Interviewer: The target is levodione reductase: MGAFFGLKYVLKQMKEQNSGAVVNTASNGGLLGAPGMSAYVASKHAVIGLNKTAALEMAEYNVRVNAVAPSGVDTAMMKSIEKNAMGENAGEARKQFEASVPLNRYATAEEIADLMLFLSSEKASFISGSYYRIDGAQGATSV

The starting minibinder is: MRYRATVARRDGRRLATADSDDDGVITVENLDLAPDDRPALVVLALDDPAELPRLVIRPGGADLAEVLRAAGLRAVEVTPTRLTVEVLN

The predicted pose of the binder on its target:
């Protein structure tokens, strides 16, 4: 679950080599609010804040830091929802969450992985401090 | 849970892909990695689209086992041609 120690260790090594790329996992919950989900929302907002700060701090070492923000919920949150829904309703809860996405589904793991790989690659050499919604337009709101 | 691992070069080109066995052990074969290669590893959960991918980018000089553990993976075997990892719960 992305232990803070593990990220700190990786950043230290990238700083010493004067190169690297980090891709953090945020969520639409890191950009928007959601009733009943305050701990999740707080943690994902923290990821966005840490992403920005790390990008600024690591820039002098040629380390880029970015985040992806998918529409889905992470596994820990889905497990909490399943406990509250008594297990067998987990499939229906997932379908309800997916129906709220304008493209009517979550991104596939491969779609998210493709973006993470791009952001980590040399093709994204001038991209740092940014976060990228990959959420089927879930977070795109009209005025 | 089934997993898929993909190894990719720094330029984003994918080198190899393998799926896990029933125990979450993934063996990626037919790699042709030089000692100074710094590939990316991404691990996907195939049966749960809400589970986010795990991305590992090893910085130079970093202990690979520590980098993998930070992403919830255990190194089982690492050679220039083969990478075996176990997905941790």
């Amino acid at each position: 679950m992305g232990a803070f120690f593990g990220l700190k260790y990786v950043l230290k090594q990238m700083k010493e080599q004067n190169s690297g790329a980090v891709v953090n996992t945020a969520s639409n919950g890191g950009l928007l609010g959601a009733p009943g989900m305050s701990a999740y929302v707080a943690s994902k907002h923290a990821v966005i804040g840490l992403n920005k700060t790390a990008a600024l701090e690591m820039a002098e070492y040629n380390v880029r830091v970015n985040a992806v923000a998918p529409s889905g919920v992470d596994t820990a949150m889905m497990k909490s929802i399943e406990k509250n829904a008594m297990g067998e309703n987990a499939g229906e809860a997932r379908k309800q969450f997916e129906a709220s996405v304008p493209l009517n589904r979550y991104a596939t793991a491969e779609e998210i992985a493709d973006l993470m790989l791009f952001l980590s690659s040399e093709k994204a050499s001038f991209i740092s401090g940014s976060y990228y919604r990959i959420d089927g337009a879930q977070g795109a709101t009209s005025v | 849970m089934r997993y898929r691992a993909t190894v990719a070069r720094r330029d984003g080109r994918r080198l190899a892909t393998a799926d896990s066995d029933d125990d979450g052990v993934i063996t990626v074969e037919n790699l042709d990695l030089a000692p100074d290669d710094r590939p990316a590893l991404v691990v996907l959960a195939l049966d749960d689209p809400a589970e986010l991918p795990r991305l590992v980018i090893r910085p130079g000089g970093a202990d690979l086992a520590e980098v993998l553990r930070a992403a919830g993976l255990r190194a089982v075997e690492v050679t220039p041609t083969r990478l075996t990892v176990e997905v941790l719960n």

Designer: All structures and effects here are computed predictions, untested by experiment.

Interviewer: What does P to D at binder position 59 do?

Designer: It is predicted to impair binding. P59, in a loop, rests against target Q13 and M14, whereas the variant cannot be placed reliably. A charge may suit that spot less well than proline's rigid, nonpolar ring.

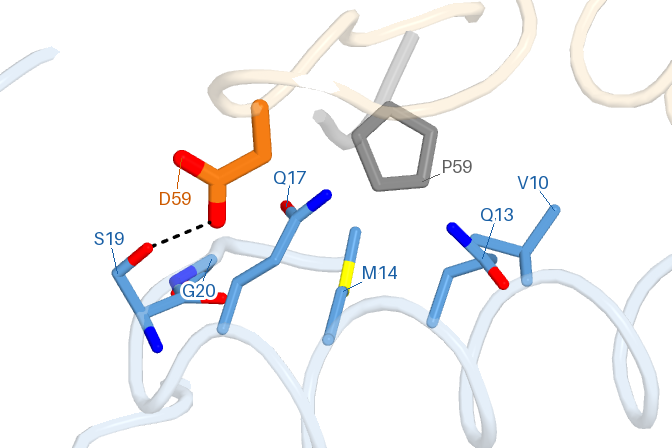
P to D at position 59, with the old side chain gray, the new one orange, and target residues including Q13 and M14 blue. Each close-up shows one of several predicted models, with close polar atoms joined by dashes; the description keeps to bonds found in a majority of the models.

Interviewer: And L to I at position 52?

Designer: Predicted binding is about unchanged, so L52 stays. Isoleucine keeps this loop's contact with target T25 and adds D74, to no evident benefit.

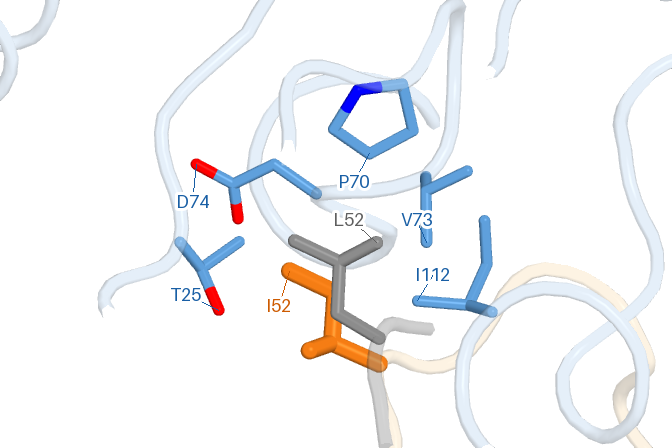
L to I at position 52, beside target T25 and D74.

Interviewer: What about L to R at position 44 with E to A at 51?

Designer: The calculation disfavors the pair. Strand residue L44 lies against target A109 and E110, while loop residue E51 only grazes the target. The variant's placement is uncertain, and neither mutation can be blamed alone.

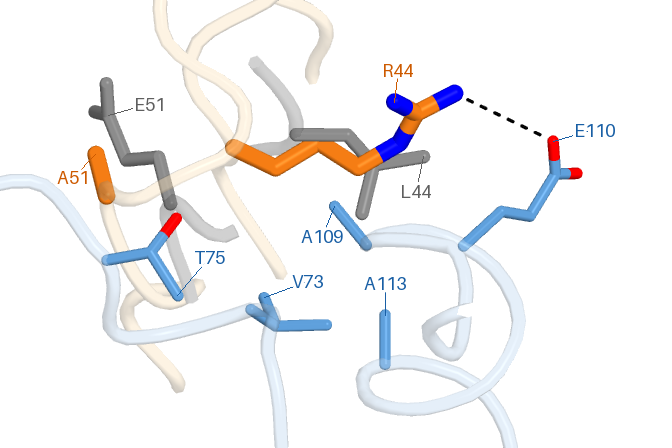
L to R at position 44 and E to A at 51, near target T75, A109 and E110.

Interviewer: How does R to H at position 10 fare?

Designer: Expected affinity is much the same, so R10 remains. Histidine keeps the loop's backbone hydrogen bond to target E122 and replaces the salt bridge with another hydrogen bond, suggesting the charge is dispensable.

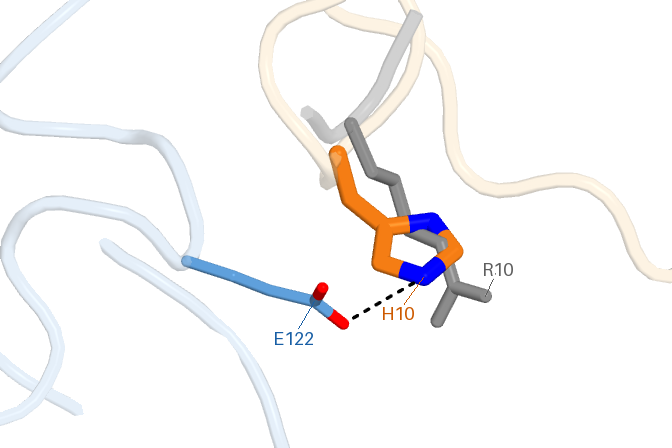
R to H at position 10, beside target E122.

Interviewer: Take R to W at position 38 with P to V at 53.

Designer: Together they are expected to reduce affinity. Both are loop positions: R38 hydrogen-bonds to target S19, and P53 nestles against target helix residues A109, I112, A113 and M116. No dependable arrangement emerges to show which mutation matters.

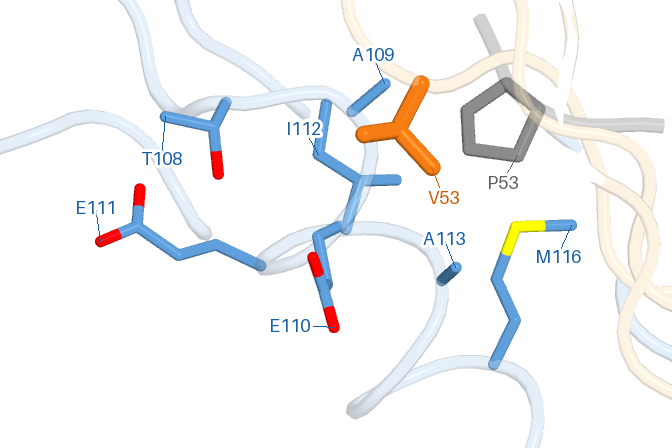
P to V at position 53, overlaid on the earlier pose near target I112 and M116.

Interviewer: What of R to F at position 14, G to A at 61, A to I at 62 and E to Q at 66?

Designer: This variant is disfavored by the calculation. Beforehand, R14 forms a salt bridge with target D114, G61 and A62 sit by target Q13, and helix residue E66 meets target Y9. Phenylalanine cannot keep that bridge, but the new contacts are too uncertain to assign a cause.

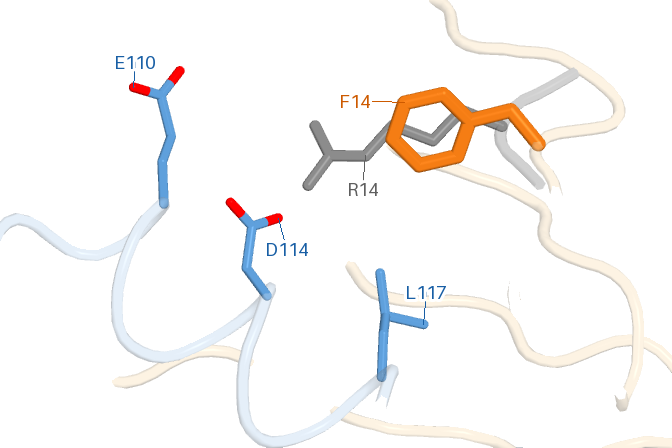
R to F at position 14, near target E110, D114 and L117.

Interviewer: And L to F at position 44?

Designer: It is predicted to improve binding greatly, and becomes the working design. The ring keeps target A109 and E110 and also reaches A113, plausibly filling space over the small alanines. Elsewhere, binder R4 gains a salt bridge to target E110, and binder T6 meets target L117.

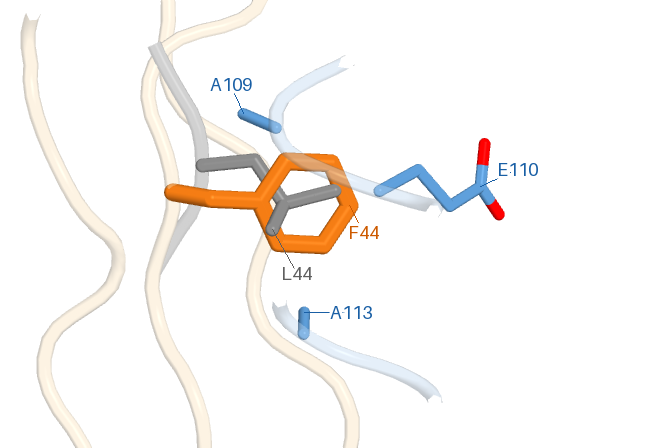
L to F at position 44, beside target A109, E110 and A113.

Interviewer: What happens with P to N at position 53?

Designer: Expected affinity drops sharply. Of proline's target partners, asparagine retains only M116, and the binder shifts, separating its L55 from that methionine. A polar amide seems ill suited to this nonpolar patch.

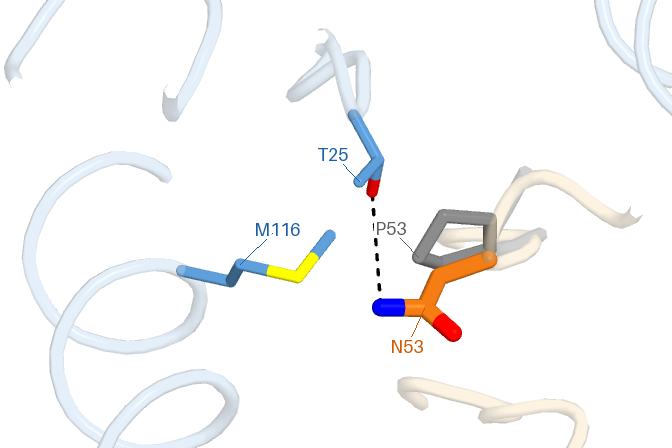
P to N at position 53, near target T25 and M116, with the old binder overlaid on the new pose.

Interviewer: And R to L at position 4?

Designer: The calculation strongly disfavors it. Leucine cannot form this strand's salt bridge to target E110, and no reliable binding mode remains. The charge pair appears important.

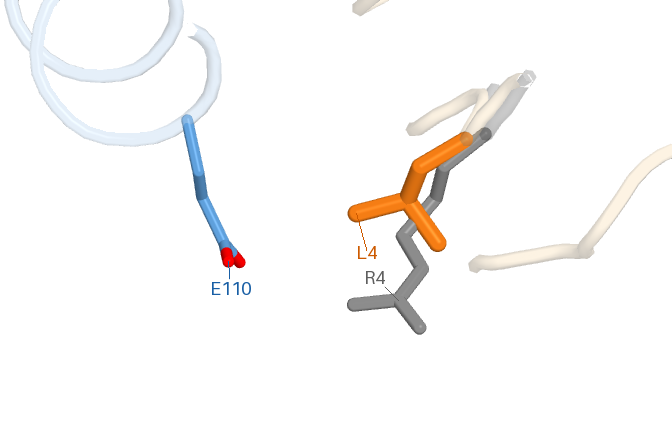
R to L at position 4, overlaid on the earlier pose beside target E110.

Interviewer: Consider F to D at position 44, E to L at 51, P to V at 53 and E to V at 66.

Designer: They are predicted to impair binding severely, and the binder's placement becomes uncertain. Removing both F44 and P53 from the target helix around A109 is a plausible cause, though the mutations near target T75 and Y9 may contribute.

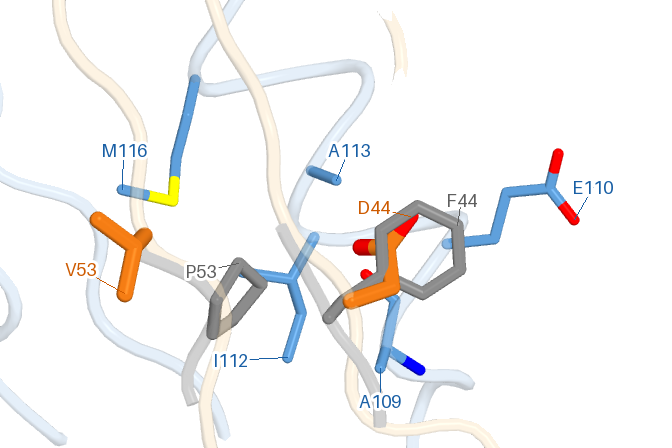
P to V at position 53 and F to D at 44, overlaid on the earlier pose near target A109, E110 and A113.

Interviewer: What about T to I at position 6, V to I at 42, A to V at 50 and I to V at 57?

Designer: This set is expected to enhance affinity and joins the working design. In the strands, I6 keeps target L117, I42 adds target M116, and V57 keeps target M14 while giving up A21 and S120. Loop residue V50 adds target M78 and Y106, plus a backbone hydrogen bond with target T75. Broader nonpolar contact may help, but no mutation is isolated.

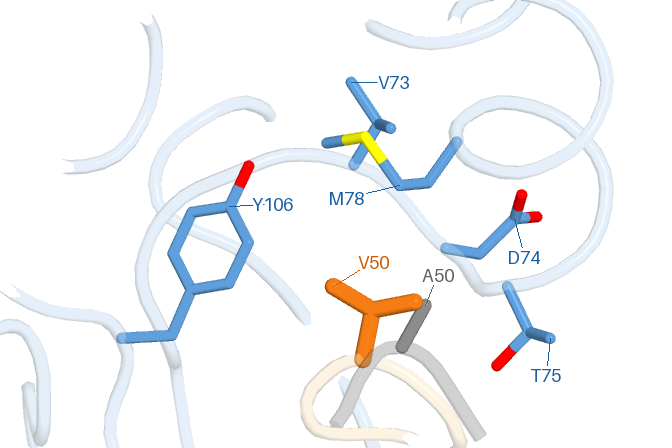
A to V at position 50, near target T75, M78 and Y106.

Interviewer: And A to I at position 8 with F to Y at 44?

Designer: The pair is heavily disfavored by the calculation. Y44 hydrogen-bonds to target E110 but loses A113. Strand residue I8 settles against target L117 as binder I6 leaves it, and binder R10 loses its hold on target E122. Either mutation could be disturbing the fit.

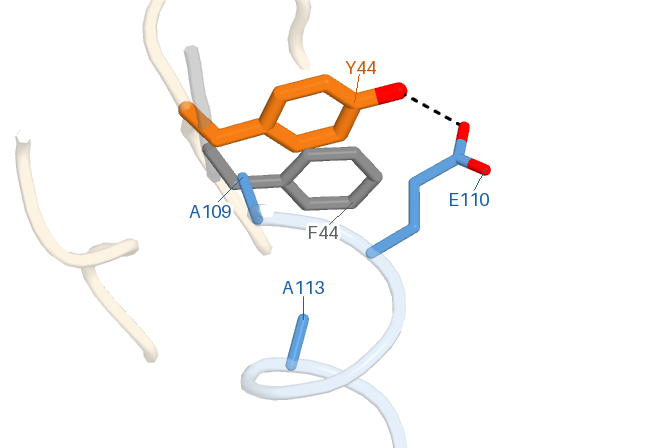
F to Y at position 44, beside target A109, E110 and A113.

Interviewer: How about A to S at position 45 with D to E at 48?

Designer: The calculation favors them, and both carry forward. Strand position 45 only brushes target A109 either way. Loop residue D48 merely skims target T75 and K79 at this stage, whereas E48 forms a salt bridge with target R94. Its longer reach may explain the gain, though serine could contribute.

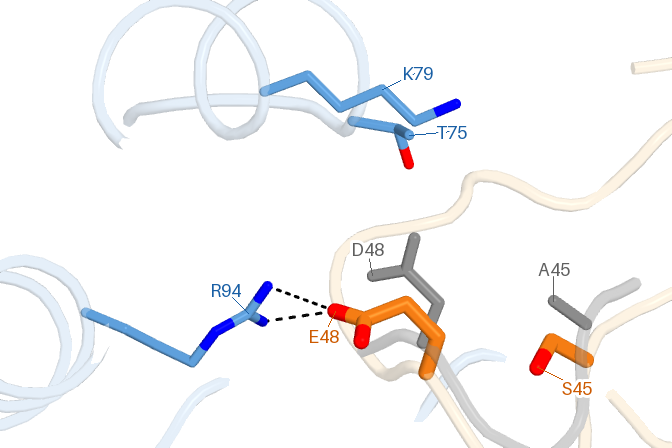
D to E at position 48 and A to S at 45, with target T75, K79 and R94.

Interviewer: What follows from V to I at position 50 with L to A at 55?

Designer: They are expected to reduce affinity substantially. I50 keeps target M78 and Y106 but loses the hydrogen bonds to T75. Strand residue L55 covers target V23 and M116, while alanine scarcely reaches M116. Either loss could matter.

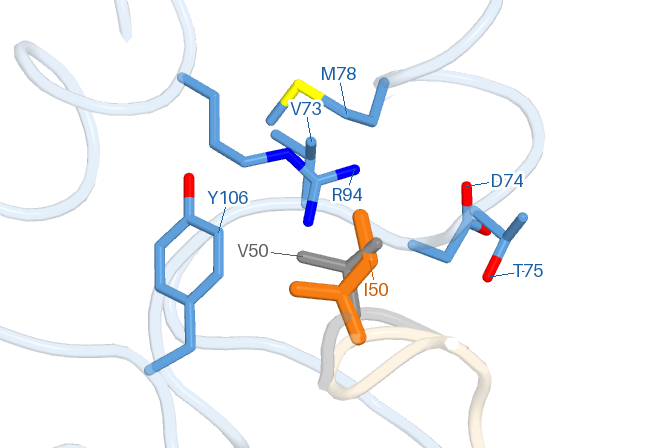
V to I at position 50, near target T75, M78 and Y106.

Interviewer: And P to L at position 53?

Designer: It is predicted to impair binding greatly. Leucine finds no lasting contact where proline hugs the target helix. The binder moves, breaking the bridge from its E48 to target R94. Being nonpolar is apparently not enough here.

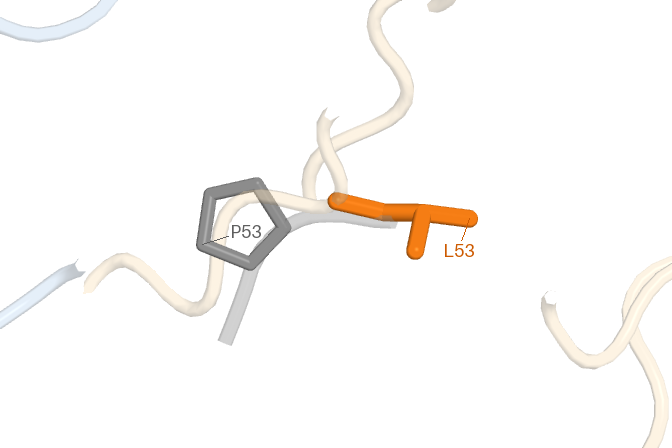
P to L at position 53, with the old binder overlaid on the new pose.

Interviewer: What about R to K at position 10 with P to I at 53?

Designer: This variant is strongly disfavored by the calculation. K10 preserves the contacts with target E122, but I53 keeps only target M116, and the binder shifts, losing contacts at I6, I42 and E48. The other proline replacements point to position 53, though this pair cannot prove it.

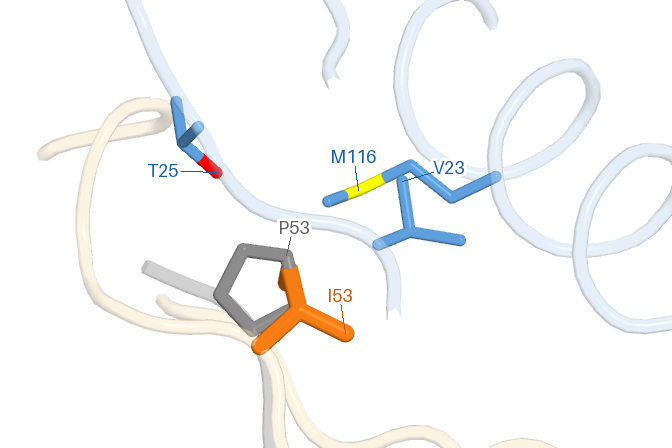
P to I at position 53, near target V23, T25 and M116, with the old binder overlaid on the new pose.

Interviewer: And E to Q at position 48 with E to F at 51?

Designer: Predicted affinity falls steeply. Beforehand, E48 pairs with target R94 and E51 has a backbone hydrogen bond with target T75; afterward, no trustworthy placement emerges. Lost charge or added bulk could be responsible.

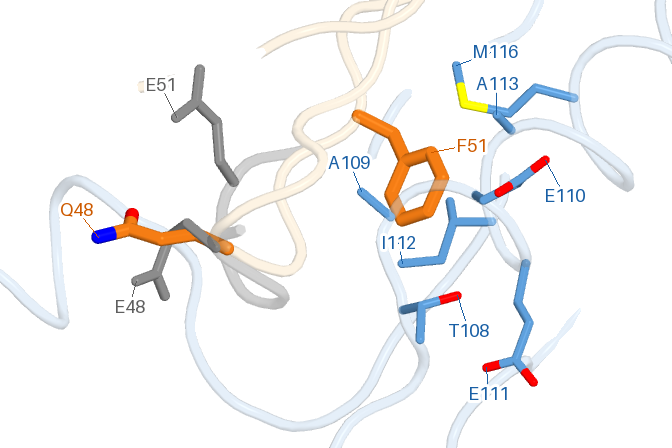
E to F at position 51 and E to Q at 48, overlaid on the earlier pose, with target T108, A109 and E110.

Interviewer: Which design comes out best overall?

Designer: The working design, which the calculation favors far above the start. It carries the new residues I6, I42, F44, S45, E48, V50 and V57, and its interface is predicted with confidence.

Its sequence is: MRYRAIVARRDGRRLATADSDDDGVITVENLDLAPDDRPALIVFSLDEPVELPRLVVRPGGADLAEVLRAAGLRAVEVTPTRLTVEVLN

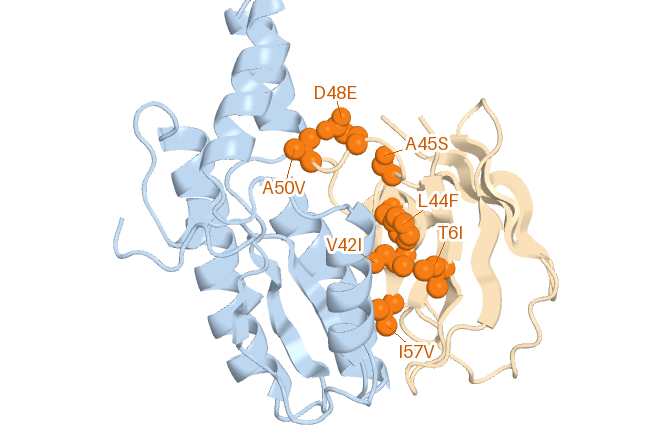
The final complex, with the target pale blue, the binder pale orange, and side chains that differ from the start as orange spheres.

Interviewer: What does this target want from a binder?

Designer: The predictions favor a close nonpolar fit along the target helix from A109 to L117. Binder F44 and P53 have the clearest support, flanked by aliphatic I6, I42 and L55. They also favor binder R4 opposite target E110, and P59 against target Q13 and M14. Binder V50 by target M78 and Y106, and E48 facing target R94, look useful too, though their support comes from combined mutations.

Binder positions 10 and 52 tolerate histidine and isoleucine, respectively. The predictions argue against replacing P53, removing the charge at 4 or putting aspartate at 59 and, less directly, against charged or hydroxyl-bearing side chains at 44 or shortening L55.